Biochemist: The target is a 2'-5' RNA ligase family protein from an unclassified Cryobacterium.

Target sequence: MGRFVIILPLESLNVGDGFVTADWPLHVTVVPPFRTRCTAEQLREAMTAVARAREPLRITVGPDDWFGHRKDVLVSLVTDDGRIQKLHDNLLVTLRRCLVDHETLSHVGRGYRPHITATRHGRVTDGERYTLPQLALVDMATPHGDPPRVTRATVDLGGR

Starting minibinder: DPLEKYEDVIFDPDIYAMMSSKEMDKTFEEIANDPEVLSFILKNAELPNEPFRKAFEDHLKKRR

Predicted structure:
């Protein structure tokens, strides 16, 4: 049983790039962490199928907000005419047979709010524009892995 | 693995940020009643995401 997340990083990643558990490069989460019996190769193939029909996503950073149980996580909201929401929805449909425990995650589907979480290494600012060209599949190894998070696949939006 | 159930909310601030208050309260109480998960968090205070860690510490203080 594997565990993964699918993100749109602000800066493109390479397969093999690793991260510590609480210190990720800036990104938009598209599919929250999920468990699966599918292989990374099967997940990459599904991601490729969805990505093929899309262009790199142009986003505008919107206002700040505070997420979390205690409004204690600083985020920047993202606007893009619903393209990230469509990508999120299509990935969930395409990956449906791979997603174990999907129903236990909150803030998927109707509750999905695309955003960029501030990190100690930086954040984005209201009004900034980015083009997000890449989906990355990140392996969520156990919390005591070394590294605990590893990029297993990358797929370019609009690749044919 | 007793951490597997809670791993996402413990370590990923984006997942923590998206949890409802009801879900977080339930999760905190479940963790507080699970000796293996609780022991892990207390021994490894730097590993959980900081918002989770602070909120969970406050939860424990209220339980007495």

Structural biologist: All structures and binding outcomes here are computed predictions, not measurements.

Biochemist: Would M18Q/K54E hurt how this binder sticks to the target?

Structural biologist: No, likely no real effect, so the starting design stays. Binder Met18 rests against target His107 and His115, with a backbone hydrogen bond to His107; glutamine only grazes them. Binder position 54 bonds to target Arg70 through its backbone, which may explain why that bond survives the charge reversal.

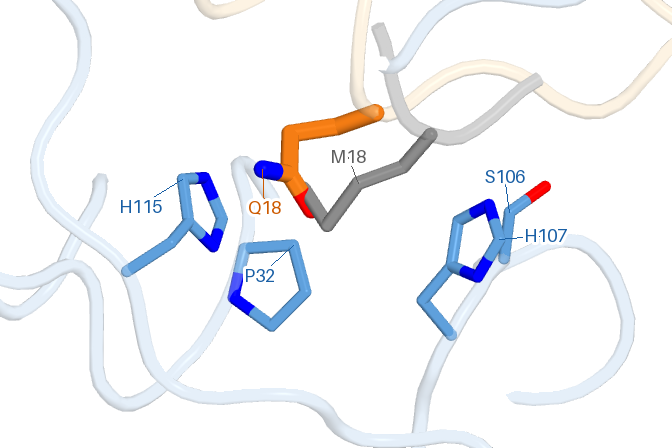
M18Q near target Ser106, His107 and His115, with the old side chain gray, the new one orange and target residues blue. Here and below, any dashes link polar atoms that lie close in one sampled model; a bond that most other predictions lack is treated as absent in the text.

Biochemist: Is the M18L/M24Q variant worse at binding than the starting design?

Structural biologist: Yes, it's predicted to be worse, with no reliable placement on the target. Branched leucine may fit the target's histidines less well than flexible Met18, or polar glutamine may poorly replace Met24 against target His69.

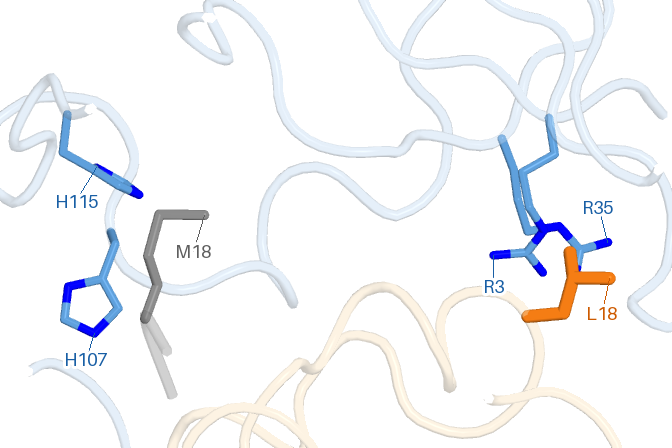
M18L overlaid on the earlier pose, near target His107 and His115.

Biochemist: Does D12N represent an improvement in binding?

Structural biologist: Yes, a predicted improvement, making it the best design so far. This binder loop residue goes from brushing target Met140 to brushing Thr21 and Trp24, while binder Asp14 gains a hydrogen bond to target His115. Shedding a charge beside largely nonpolar groups may help.

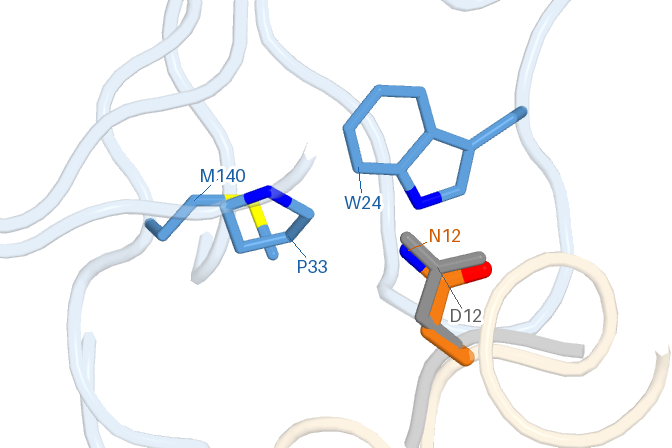
D12N with target Trp24, Pro33 and Met140.

Biochemist: Does F11L/I15A cost us anything in binding?

Structural biologist: No, it's expected to gain binding, and both mutations carry forward. In the binder's first helix, Phe11 lies against target Thr21, whereas leucine also reaches Ala22. Ala15 gives up isoleucine's contact with target Pro33. The binder shifts, bringing its Pro48 onto Ala22 but losing some polar contacts. Smaller side chains may let it seat better, though I can't credit either alone.

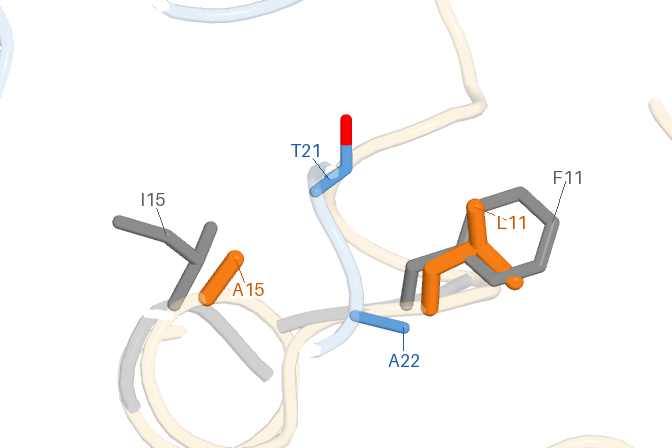
F11L/I15A by target Thr21 and Ala22, with the old binder overlaid on the new pose.

Biochemist: Would P2F/A17M hurt binding?

Structural biologist: No, probably no real effect, and neither is kept. Binder position 2 has no stable contact either way. In the second helix, Met17 retains alanine's contacts with target Phe67 and Val73 and adds Thr117, without a net benefit in this pairing.

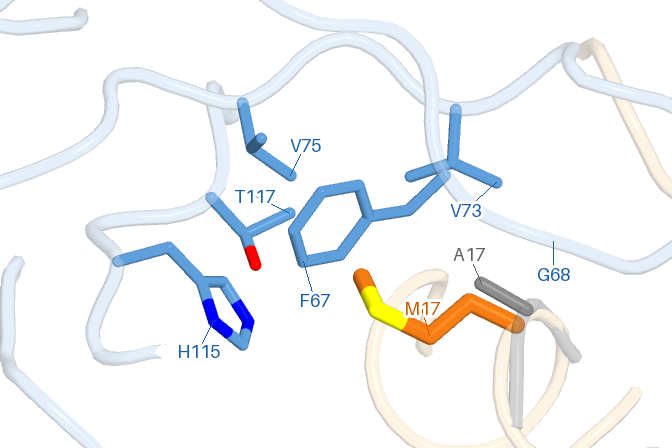
A17M among target Phe67, Val73 and Thr117.

Biochemist: Is D8G/D58L worse than the best design so far?

Structural biologist: Yes, far worse in the prediction, with no dependable pose. Binder Asp8 forms salt bridges with target Arg3 and Arg149, and binder Asp58 with target Arg70. Neither replacement can pair with arginine, and glycine may also loosen the first helix.

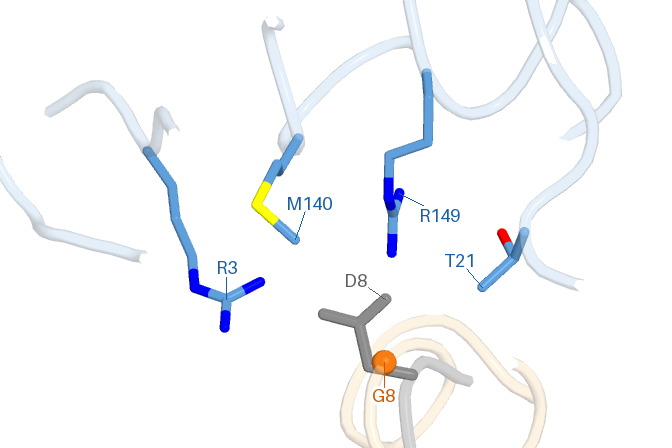
D8G overlaid on the earlier pose, near target Arg3 and Arg149.

Biochemist: Does A17N/M18H improve binding?

Structural biologist: No, it's a large predicted regression, and the binding arrangement becomes uncertain. Binder Ala17 faces target Phe67 and Val73, greasy partners for a polar asparagine. Histidine may also be too rigid to replace Met18 against target His107.

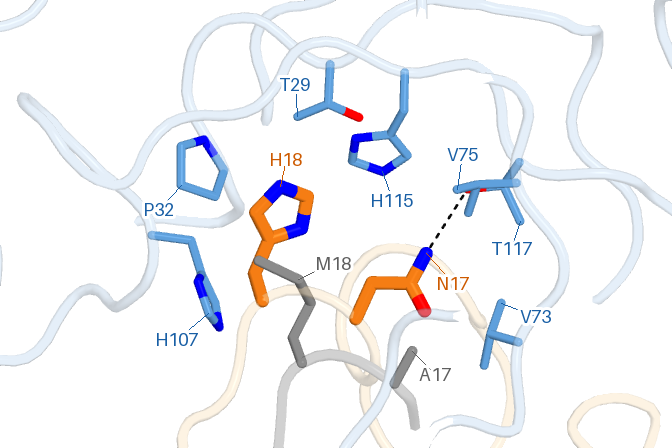
A17N/M18H near target Val73, His107 and His115.

Biochemist: Does L11K cost us any binding?

Structural biologist: Yes, a great deal of predicted binding is lost, along with any trustworthy pose. Binder Leu11 covers target Thr21 and Ala22, and lysine would presumably bring a charge where neither can offset it.

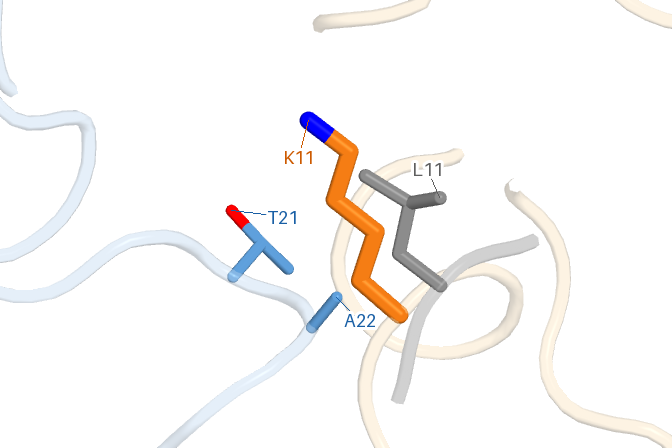
L11K overlaid on the earlier pose, beside target Thr21 and Ala22.

Biochemist: Would D1M hurt binding?

Structural biologist: Yes, it's predicted to hurt. Neither residue at the binder's amino terminus holds a consistent target contact in this comparison, so the contacts don't explain it.

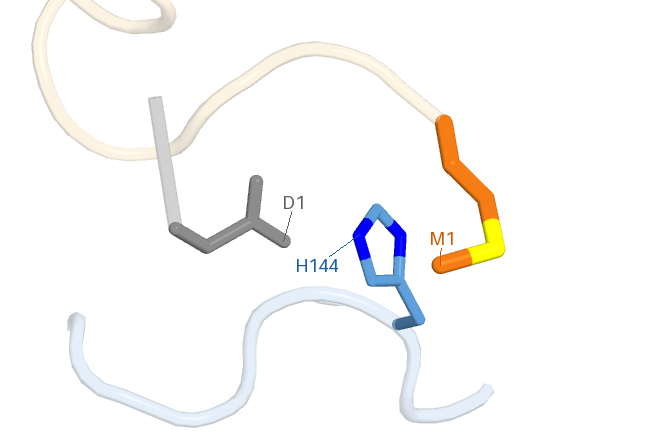
D1M near target His144, with the old binder overlaid on the new pose.

Biochemist: Is Y16F/A55P worse than the best design so far?

Structural biologist: Yes, it's modelled as far worse, with no convincing placement. Binder Tyr16 lies against target Asp72 and Val73 and hydrogen-bonds to Asp72, and phenylalanine lacks its hydroxyl. Proline could also distort the fifth helix, where binder Ala55 meets target Arg70. Either might be responsible.

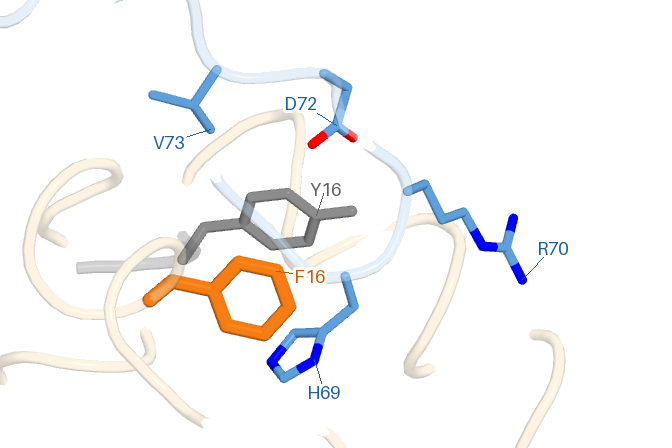
Y16F with target Arg70, Asp72 and Val73.

Biochemist: Does A17M/P48L represent an improvement?

Structural biologist: Yes, a large predicted improvement, and it becomes the best design so far. Binder Met17 again spans target Phe67, Val73 and Thr117, while Leu48 drops proline's loop contact with Ala22. Binder Pro13 now meets target Thr117, and Asp14 hydrogen-bonds to target His27. Methionine plausibly fills this patch better, but it brought no gain alongside P2F, so the credit belongs to the pair.

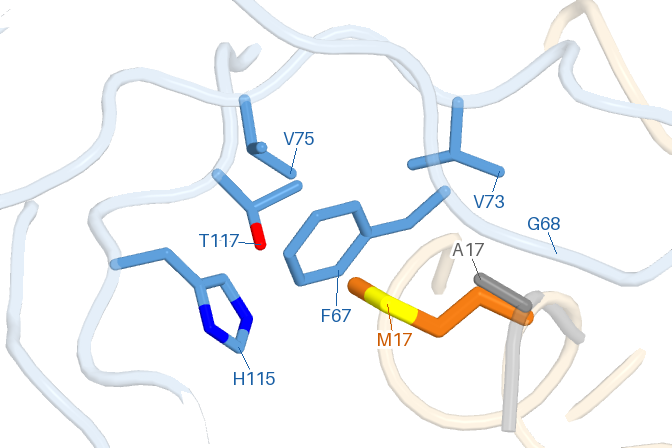
A17M with target Phe67, Val73 and Thr117.

Biochemist: Does L11F/A15T cost us anything?

Structural biologist: Yes, the expected loss of binding is large. Binder Phe11 touches target Thr21 and Ala22 just as leucine does, and position 15 has no lasting contact either way. The contacts leave this unexplained, though extra bulk may disturb the fit.

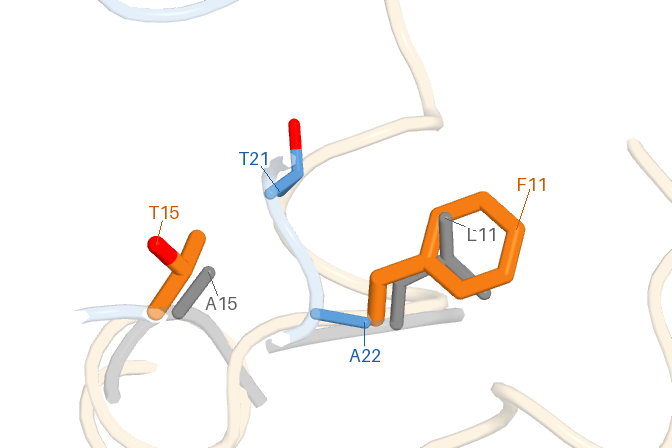
L11F/A15T beside target Thr21 and Ala22.

Biochemist: Would L11F/M17A hurt binding?

Structural biologist: Yes, it's predicted to hurt badly. Binder position 11 loses target Ala22, position 17 loses Thr117, and Asp14 loses its bond to target His27. New contacts from binder Glu7, including a salt bridge to target Arg149, apparently don't compensate. Both variants restoring Phe11 fare poorly, which hints that leucine fits better.

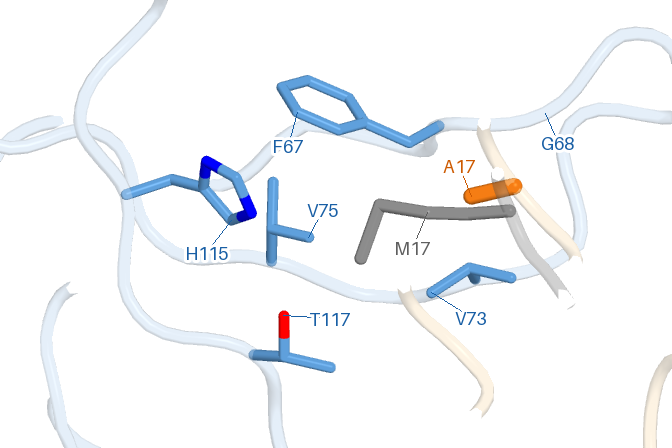
M17A among target Phe67, Val73 and Thr117.

Biochemist: Is Y16N worse than the best design so far?

Structural biologist: Yes, far worse by prediction, with no well-defined pose. Asparagine can hydrogen-bond, but is probably too short to replace binder Tyr16's bond to target Asp72, and it has no ring to lay against Val73.

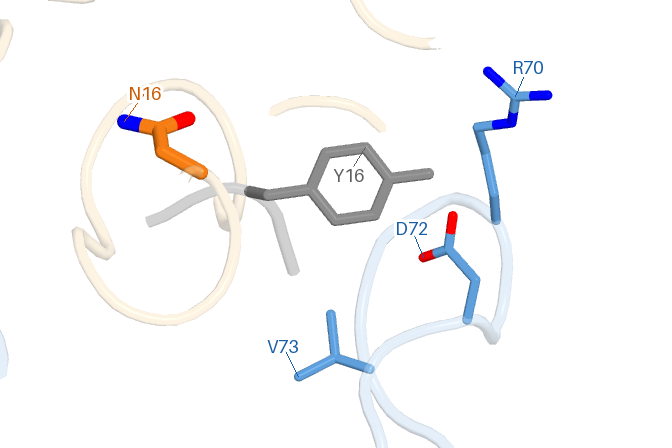
Y16N near target Arg70, Asp72 and Val73.

Biochemist: Does N12I improve binding?

Structural biologist: No, it's a predicted regression. Isoleucine presses against target Thr21 and Trp24, which asparagine only skims, but binder Pro13 loses target Thr117. A branched side chain may bend this loop unfavorably despite the closer contact.

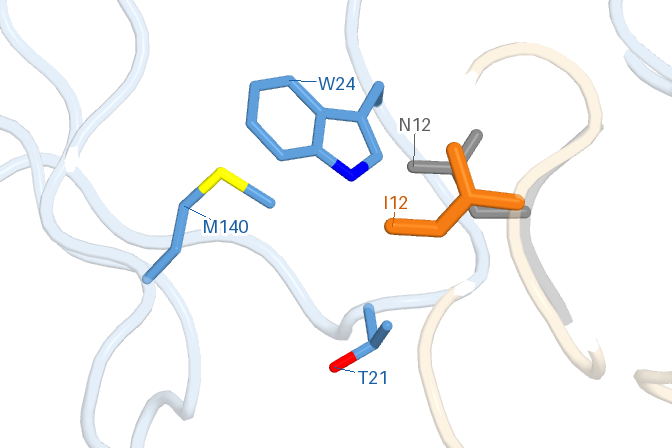
N12I with target Thr21, Trp24 and Met140.

Biochemist: Does E7D/M17E cost us binding?

Structural biologist: Yes, predicted binding falls sharply, and no pose is credible. Binder Glu7 hydrogen-bonds to target Thr21, which the shorter aspartate may not reach. Glutamate at 17 would put a charge against target Phe67 and Val73, probably also a penalty.

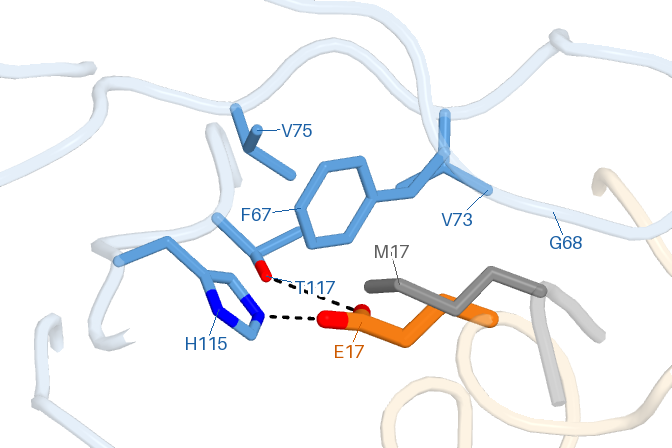
M17E among target Phe67, Val73 and Thr117.

Biochemist: Would E4I hurt binding?

Structural biologist: No, likely no real effect, so it isn't kept. In the binder's first helix, Glu4 just grazes target Ala141, while isoleucine rests on Pro143. That nonpolar contact seems to add little.

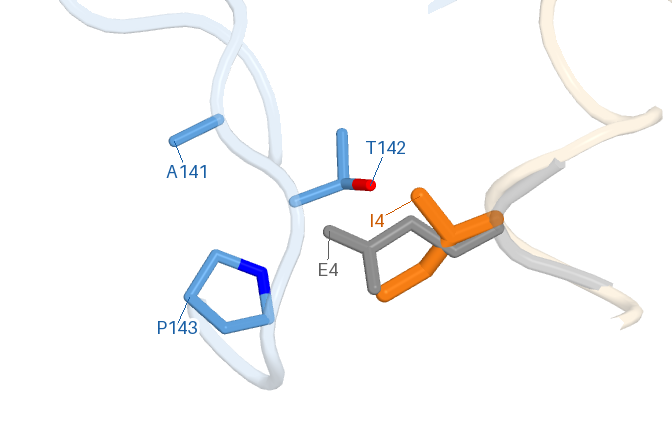
E4I near target Ala141, Thr142 and Pro143.

Biochemist: Which design comes out best overall?

Structural biologist: The one carrying F11L/D12N/I15A/A17M/P48L. It is predicted to bind far better than the start, with a confidently modelled interface.

Final sequence: DPLEKYEDVILNPDAYMMMSSKEMDKTFEEIANDPEVLSFILKNAELLNEPFRKAFEDHLKKRR

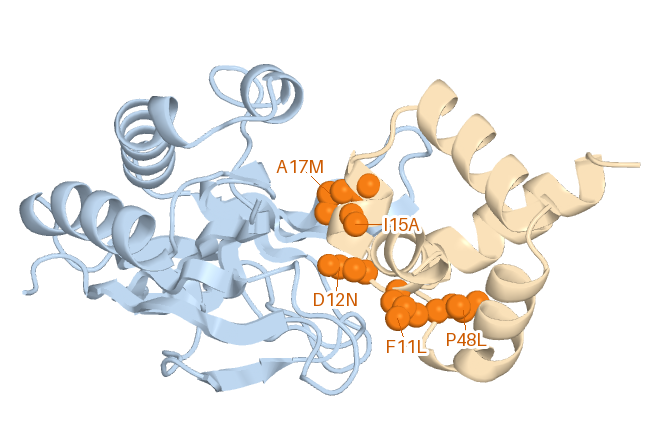
The final complex, with the target pale blue, the binder pale orange and side chains that differ from the start as orange spheres.

Biochemist: What does this target want from a binder?

Structural biologist: The predictions favor a nonpolar center with polar anchors around it. On the binder, that means leucine at 11 against target Thr21 and Ala22, tyrosine at 16 against Asp72 and Val73, and methionine at 17 across Phe67, Val73 and Thr117. Asparagine does best of the residues tried at 12, and the gains come with alanine at 15 and leucine at 48, though neither is tested alone.

The favored design also keeps binder Asp8 and Asp58 paired with target arginines, Glu7 bonded to target Thr21, and Asp14 bonded to target His27 and Thr117. Its Met18 and Met24 lie against target His107 and His69, respectively.

The predictions argue most directly against lysine at 11, asparagine at 16, isoleucine at 12 and, without an evident reason, methionine at 1. Paired mutations also warn against phenylalanine at 11, polar or charged residues at 17, and removing the aspartates that meet the target's arginines.